Designing a minibinder against an AbiEi family antitoxin

A tryptophan sits in a loop of the site we are looking at, right after a phenylalanine and close to a helix rich in leucine. It belongs to our target, a type IV toxin-antitoxin system AbiEi family antitoxin from Vibrio, and the sequence we use may be just one domain of that protein.

Here is the target: HQVTTYPPVDNWEDILLQPGDVWGGEVAATQLTKYNHPHEILLFSRHQPVKYSIGHKELPPLKVIKPFWRESLKIAKPALVLLTMAELLLSKDARNREVAYLINDKYGEFNTLPL

And here is the starting design, a 94-residue minibinder: GKVVRFVFKVNLSEEEIEDLASALAGALARRIESEENEVEDSRFTFTASDGIITLFYEVKDKNGKSVSLRLEYDSDTKLLSFDFSDDGRFFRLN

A model of the two together, with the target as the first chain:
Amino acid sequence: HQVTTYPPVDNWEDILLQPGDVWGGEVAATQLTKYNHPHEILLFSRHQPVKYSIGHKELPPLKVIKPFWRESLKIAKPALVLLTMAELLLSKDARNREVAYLINDKYGEFNTLPL
Amino acid sequence: GKVVRFVFKVNLSEEEIEDLASALAGALARRIESEENEVEDSRFTFTASDGIITLFYEVKDKNGKSVSLRLEYDSDTKLLSFDFSDDGRFFRLN
Repeated sequence: HQVTTYPPVDNWEDILLQPGDVWGGEVAATQLTKYNHPHEILLFSRHQPVKYSIGHKELPPLKVIKPFWRESLKIAKPALVLLTMAELLLSKDARNREVAYLINDKYGEFNTLPL
Repeated sequence: GKVVRFVFKVNLSEEEIEDLASALAGALARRIESEENEVEDSRFTFTASDGIITLFYEVKDKNGKSVSLRLEYDSDTKLLSFDFSDDGRFFRLN
């Protein structure tokens, strides 16, 4: 699974994504929670997103991954929530674990036992 | 290792579950690769019986530390559980 890195985007919030593109990781977490600002900009895309990525060099780069799911699938919100939680829990950033718990509080049916 | 469980009540088709499993496996594999750890072994299992779908994915590094994801969906109750386990090698709590 290869990550392709592109120059930064100035304001990911204003980008109109192409069909099938989905923000992932910390960006998706920000969209779901409206909490925190992403330090990593991750996009799942089968397209060439170079047109968006003309931002300032000091901003984090745009990381693009080809989706692991089939092109015919429209990733449903429960699946997006679960994928985002997995990406946050797998991050080295302890703040991302906290955000994963916030997502669970907002979208989960039952509480979990934190370790 | 530490285990965290999340539970959701959702209505998902078998196709949606399979694609979610692929996405989760990809996210796990990508994380291991991006951390520059050498993946020594990985396991993926899928079972479907009596309306219960179980997915398990585990990746071990060269030091024997593992990260795993377990997803179980019961189509009768519409309950999906997602278990995450991390031996602490890749994720530090500060």

The structures are predictions, and every change in binding is a model's assessment of those predicted interfaces, with nothing measured. At the start, the binder's first helix lies across the target's Trp69 and Leu83, while its first and fifth strands meet the target helix carrying Leu82, Met85 and Leu89. Mutations are always in the binder, and each variant is made from, and compared with, the best design so far, which we call the template.

Variant 1. We begin with K9M, on the first strand, where Lys9 only brushes the target's Glu109. Predicted binding is essentially unchanged. The methionine finds no lasting partner, so this side chain probably lies outside the working interface. We keep the template.

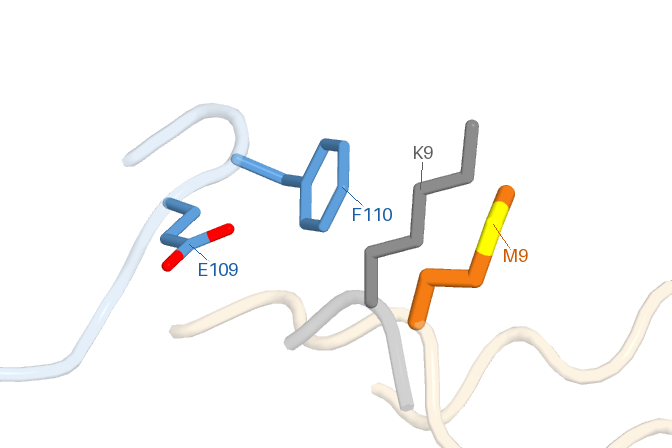
K9M beside the target's Glu109 and Phe110, with the old side chain in gray, the new one in orange and target residues in blue. Dashes in these pictures mark polar contacts in a single prediction; a bond that most other predictions lack is treated as absent in the text.

Variant 2. Next is F82W, on the fifth strand, where the binder's Phe82 rests against the target's Leu82 and Ala86. The variant is expected to bind about as well as the template, which stays. Tryptophan keeps those partners and also reaches the target's Met85 and Leu89. Apparently there is room for a larger ring, but covering more surface brings no clear reward.

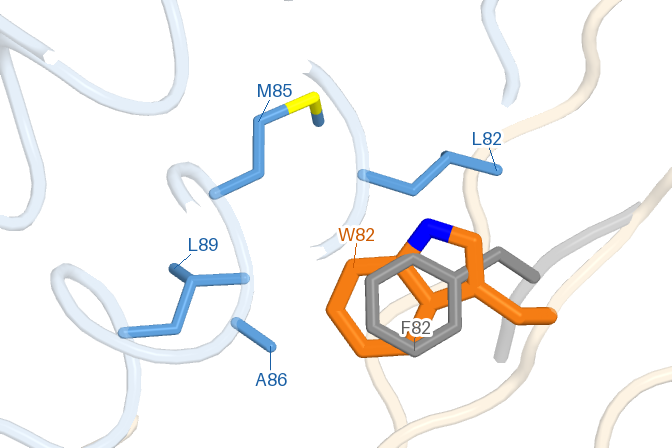
F82W with the target's Leu82, Met85, Ala86 and Leu89.

Variant 3. E33L alters a glutamate in the first helix that just grazes the target's His1. The mutation is computed to be neutral, and we leave it behind. Leucine makes the same faint contact, suggesting that a hydrophobic side chain has little to bury itself against here.

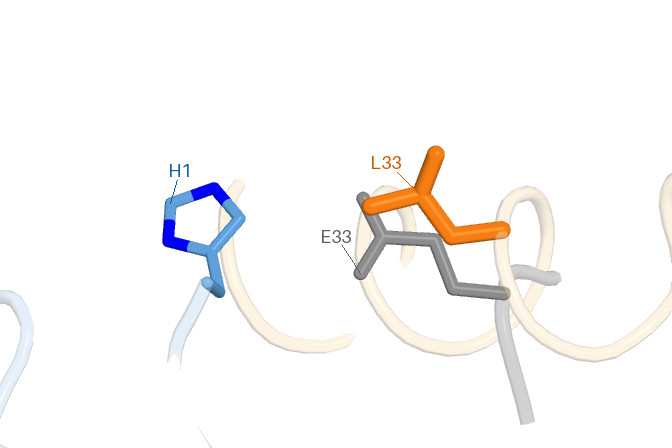
E33L near the target's His1.

Variant 4. Now we take G26W, F84Y and F90E together. Gly26, in the first helix, lightly touches the target's His1 and Phe68; Phe84, on the fifth strand, lies against the target's Leu89 and Leu90; and the binder's Phe90, in a loop, has no steady partner. Predicted binding is reduced, and the model cannot place the binder reliably. Tryptophan may crowd the space beside the helix, or the tyrosine hydroxyl may sit poorly among leucines, but we cannot separate the mutations. None is kept.

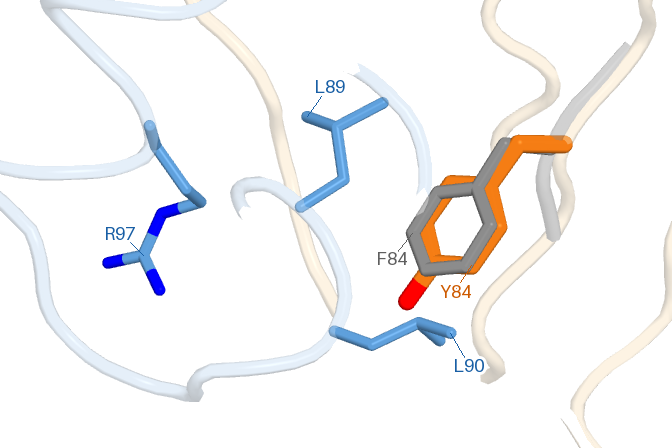
The F84Y site with the target's Leu89, Leu90 and Arg97.

Variant 5. With V3T we go to the beginning of the first strand, where the binder's Val3 makes slight contact with the target's Leu115. There is no real change in predicted binding. Threonine sits against Leu115, and their backbones form a hydrogen bond. Since valine and threonine have similar shapes and both suit strands, an even trade is plausible. The template stands.

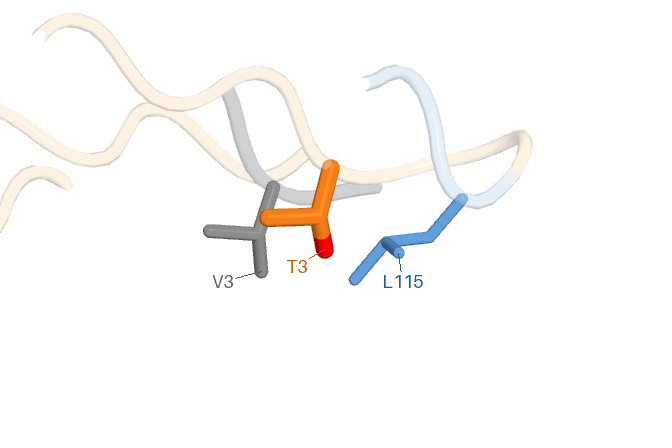
V3T next to the target's Leu115.

Variant 6. D19N removes a charge from the first helix. Asp19 contacts the target's Trp69 and Leu73 and forms a salt bridge with its Arg70. Predicted binding stays about level, so the template remains. Asparagine retains only the Leu73 contact. The salt bridge seems dispensable, perhaps because the binder's Glu15 and Glu18 also offer negative charge to that arginine.

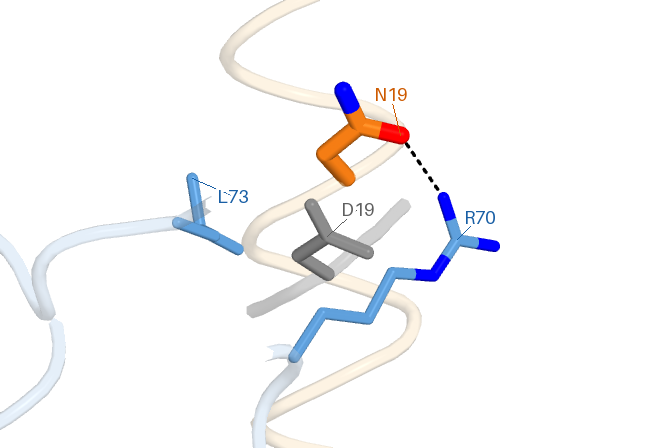
D19N with the target's Arg70 and Leu73, the old binder laid onto the new pose.

Variant 7. Further along that helix comes R30F. Arg30 leans on the target's Ile65 and makes a salt bridge with its Glu87. This variant is expected to be a stronger binder. The phenylalanine settles among the target's His1, Val3, Ile65 and Phe68, a largely nonpolar patch that probably suits a ring better than a charged group. Meanwhile the binder's Arg31 gives up a hydrogen bond to the backbone of the target's Leu90 and pairs with the target's Glu40 and Glu87, so Glu87 still has a partner. R30F goes into the template.

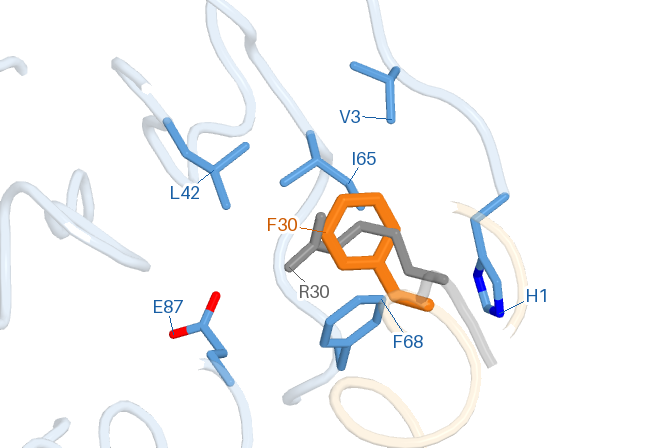
R30F among the target's His1, Val3, Leu42, Ile65, Phe68 and Glu87.

Variant 8. F91M lies in a loop near the binder's end, where Phe91 touches the target's Leu90. The computed effect is negligible. Methionine keeps that contact and adds the target's Arg97, so a flexible hydrophobic chain can apparently stand in for the ring. We do not carry it forward.

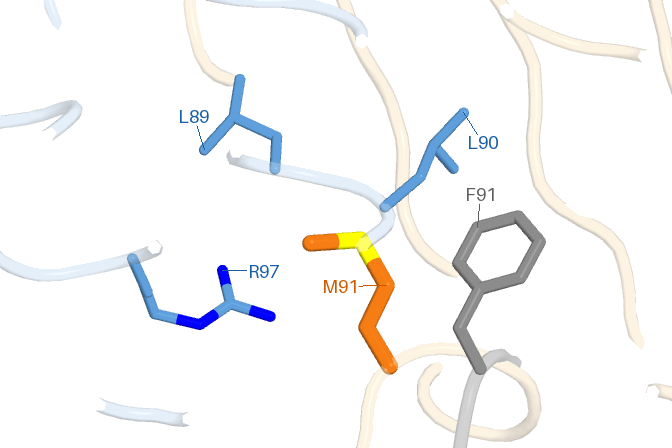
F91M with the target's Leu89, Leu90 and Arg97.

Variant 9. Here we combine V7A, F8M and L20D. On the first strand, Val7 skims the target's Gly108 and Phe110, and Phe8 lies against its Pro78 and Leu82; in the first helix, Leu20 meets the target's Ala79. Predicted binding is greatly reduced, and no dependable complex emerges. A charged aspartate in a hydrophobic contact is a natural suspect, although the strand mutations could matter too. All are dropped.

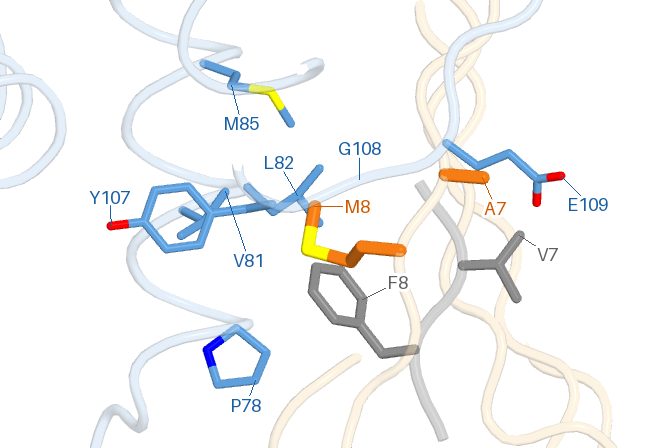
The F8M and V7A sites with the target's Pro78, Val81, Leu82, Met85, Tyr107, Gly108 and Glu109.

Variant 10. L28E is a single mutation in the first helix, where Leu28 sits against the target's Leu90. It is computed to be strongly unfavorable, leaving the binder's placement uncertain. The likely cost is taking a carboxylate out of water and setting it against a leucine, which offers nothing in return. The template keeps Leu28.

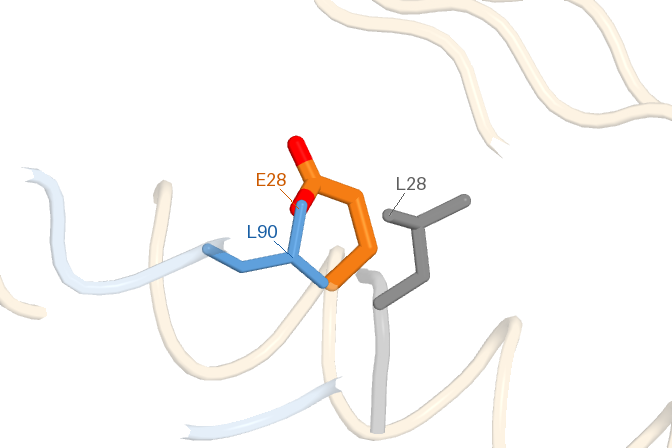
The L28E site beside the target's Leu90.

Variant 11. Now consider A27V, E33A and L69I. In the first helix, Ala27 touches the target's Phe68, and Glu33 hydrogen-bonds to the backbone of its His1. The binder's Leu69, on the fourth strand, has no regular contact with the target. We expect a much stronger binder from this combination. Val27 reaches the target's Phe68, Leu83 and Glu87, Ala33 lets go of His1, and Ile69 comes just within reach of the target's Leu82 and Ala86. The binder also shifts, bringing its Arg5 into a backbone hydrogen bond with the target's Glu109. Valine may fill a gap that alanine left open, but the credit belongs to the set, and all three enter the template.

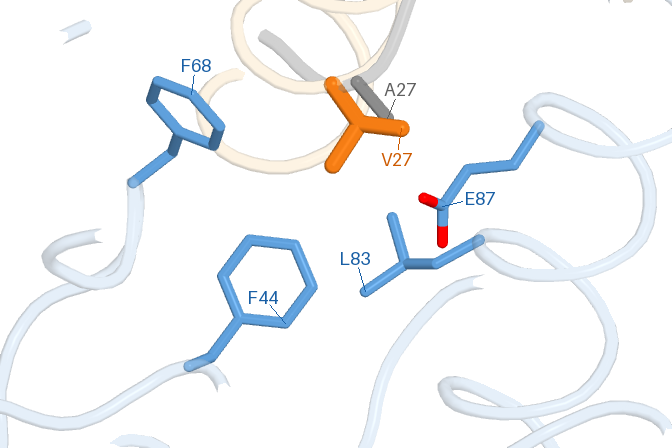
A27V with the target's Phe44, Phe68, Leu83 and Glu87.

Variant 12. E35K reverses a charge at the end of the first helix. Glu35 touches the target's Ser91 and makes backbone-mediated hydrogen bonds with its Lys92. Predicted binding falls sharply. The new lysine still touches Lys92, but hydrogen-bonds to the backbone of the target's Leu90 instead. Losing the original bonds and putting like charges side by side probably both contribute. Glu35 stays.

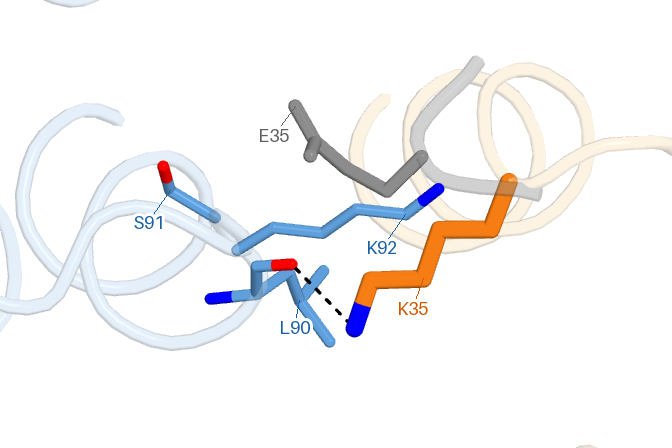
E35K with the target's Leu90, Ser91 and Lys92.

Variant 13. Back on the first strand we have R5Q. Arg5 holds the target's Glu109 through a salt bridge and through a hydrogen bond between their backbones. Predicted binding hardly moves. Glutamine loses the salt bridge and preserves the backbone bond, which suggests that this side chain's charge matters little. The template is unchanged.

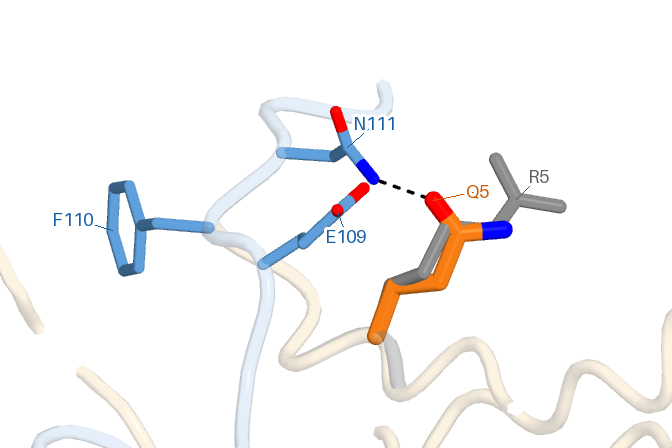
R5Q with the target's Glu109, Phe110 and Asn111.

Variant 14. V7P, N37G and F84S come as a group. Val7 now rests on the target's Glu109, Asn37 in a loop grazes the target's Leu90 and Lys92, and Phe84 spans its Leu82, Met85, Ala86 and Leu89. The result is expected to be a far weaker binder, and is set aside. The pose shifts: Pro7 still meets Glu109, Gly37 loses touch, and Ser84 only just reaches Leu89. Serine probably leaves a hydrophobic surface uncovered, though proline could also disturb the strand.

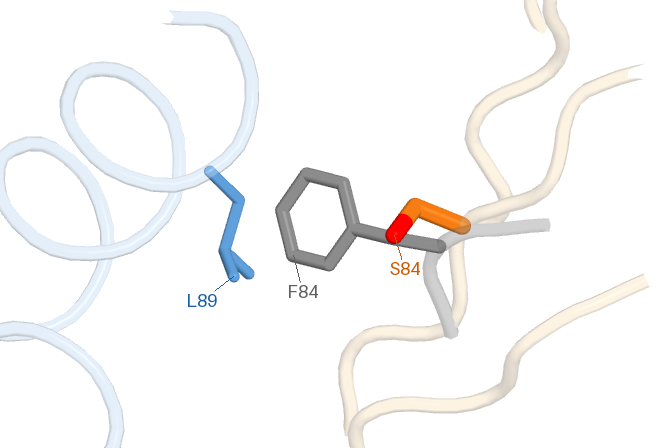
F84S near the target's Leu89, the old binder laid onto the new pose.

Variant 15. F84V changes that fifth-strand phenylalanine alone, where it covers the target's Leu82, Met85, Ala86 and Leu89. The mutation is computed to be highly unfavorable. Valine holds on to Leu89 only. It is hydrophobic and comfortable in a strand, so the missing ingredient is probably the reach of the ring. We keep Phe84.

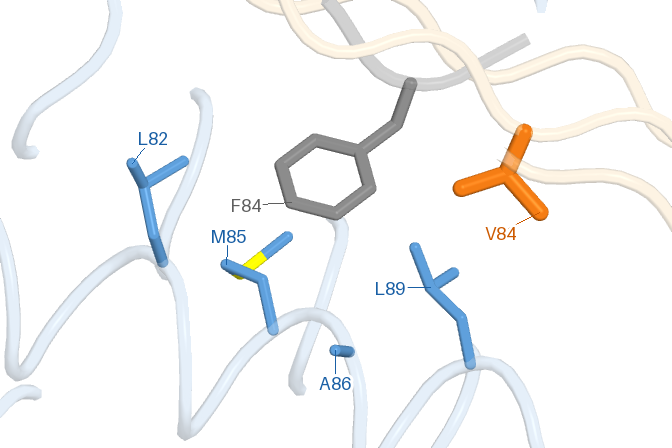
F84V with the target's Leu82, Met85, Ala86 and Leu89.

Variant 16. A23S, L24M and R31Q all lie in the first helix. Ala23 touches the target's Trp69, Leu24 meets its Leu82 and Leu83, and Arg31 contacts its Leu90 while forming salt bridges with Glu40 and Glu87. Predicted binding is much reduced. In a shifted pose, Ser23 moves to the target's Leu83, Met24 adds its Ala86, and Gln31 retains only Leu90. The binder's Arg5 also loses its backbone bond to the target's Glu109. The missing salt bridges are a plausible cause, but no mutation is tested alone here. The template stays.

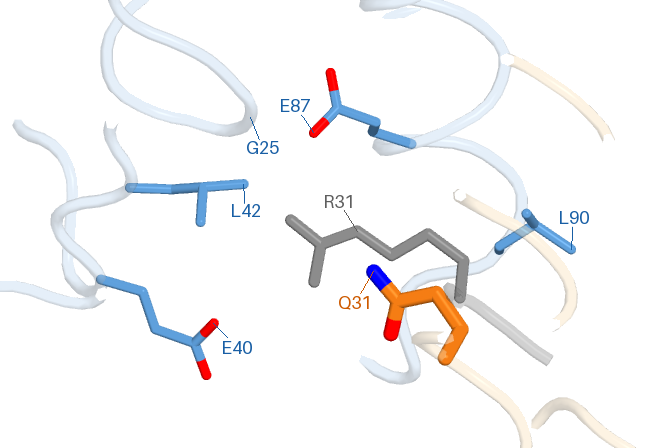
R31Q with the target's Gly25, Glu40, Leu42, Glu87 and Leu90.

Variant 17. V4A shortens a side chain on the first strand, where Val4 rests against the target's Asn104. Predicted binding is improved, and the mutation joins the template. Alanine keeps the Asn104 contact, and elsewhere the binder's Ala23 picks up the target's Leu83. A smaller side chain may let the binder seat more comfortably, but the contacts do not really explain the gain.

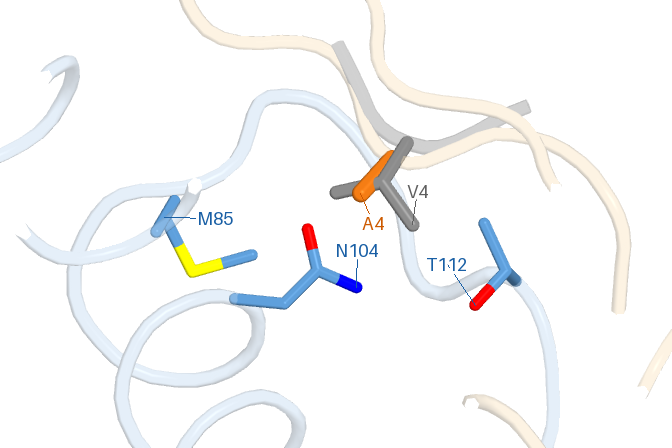
V4A with the target's Met85, Asn104 and Thr112.

That last variant is our best design, carrying V4A, A27V, R30F, E33A and L69I. Its modelled interface is a confident one, and it is expected to be a much stronger binder than the starting design.

Here is its sequence: GKVARFVFKVNLSEEEIEDLASALAGVLAFRIASEENEVEDSRFTFTASDGIITLFYEVKDKNGKSVSIRLEYDSDTKLLSFDFSDDGRFFRLN

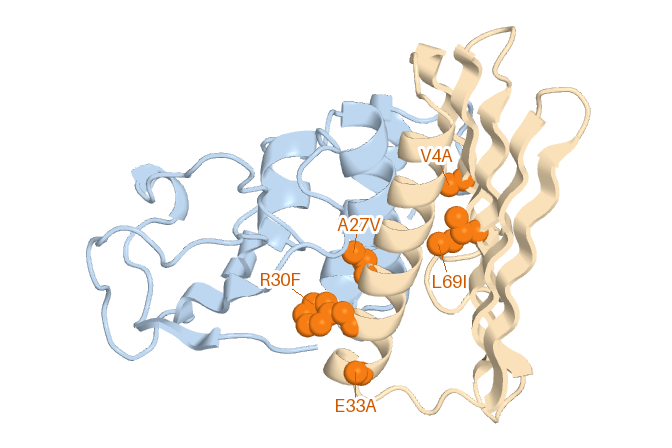
The final complex, with the target in pale blue, the binder in pale orange and the side chains that differ from the start as orange spheres.

So what does this target want? The predictions favor hydrophobic cover along its helix from Pro78 to Leu90, supplied by the binder's Phe6, Phe8, Leu20, Leu24, Leu28, Phe82 and Phe84. Within that group, the clearest preferences are leucine over glutamate at 28 and phenylalanine over valine at 84. They also favor an aromatic ring at binder position 30, facing the target's Ile65 and Phe68, and alanine at 4. Valine at 27 has support only together with Ala33 and Ile69.

Among the polar contacts, the predictions favor keeping the binder's Glu35 beside the target's Lys92 and, less certainly, its Arg31 between the target's Glu40 and Glu87. The backbone bond to the target's Glu109 looks worth preserving, while binder positions 3, 5, 9, 19, 82 and 91 tolerate the substitutions we have seen. What the predictions tell us to avoid is a charge in the hydrophobic center, a small side chain at 84, and a positive charge at 35.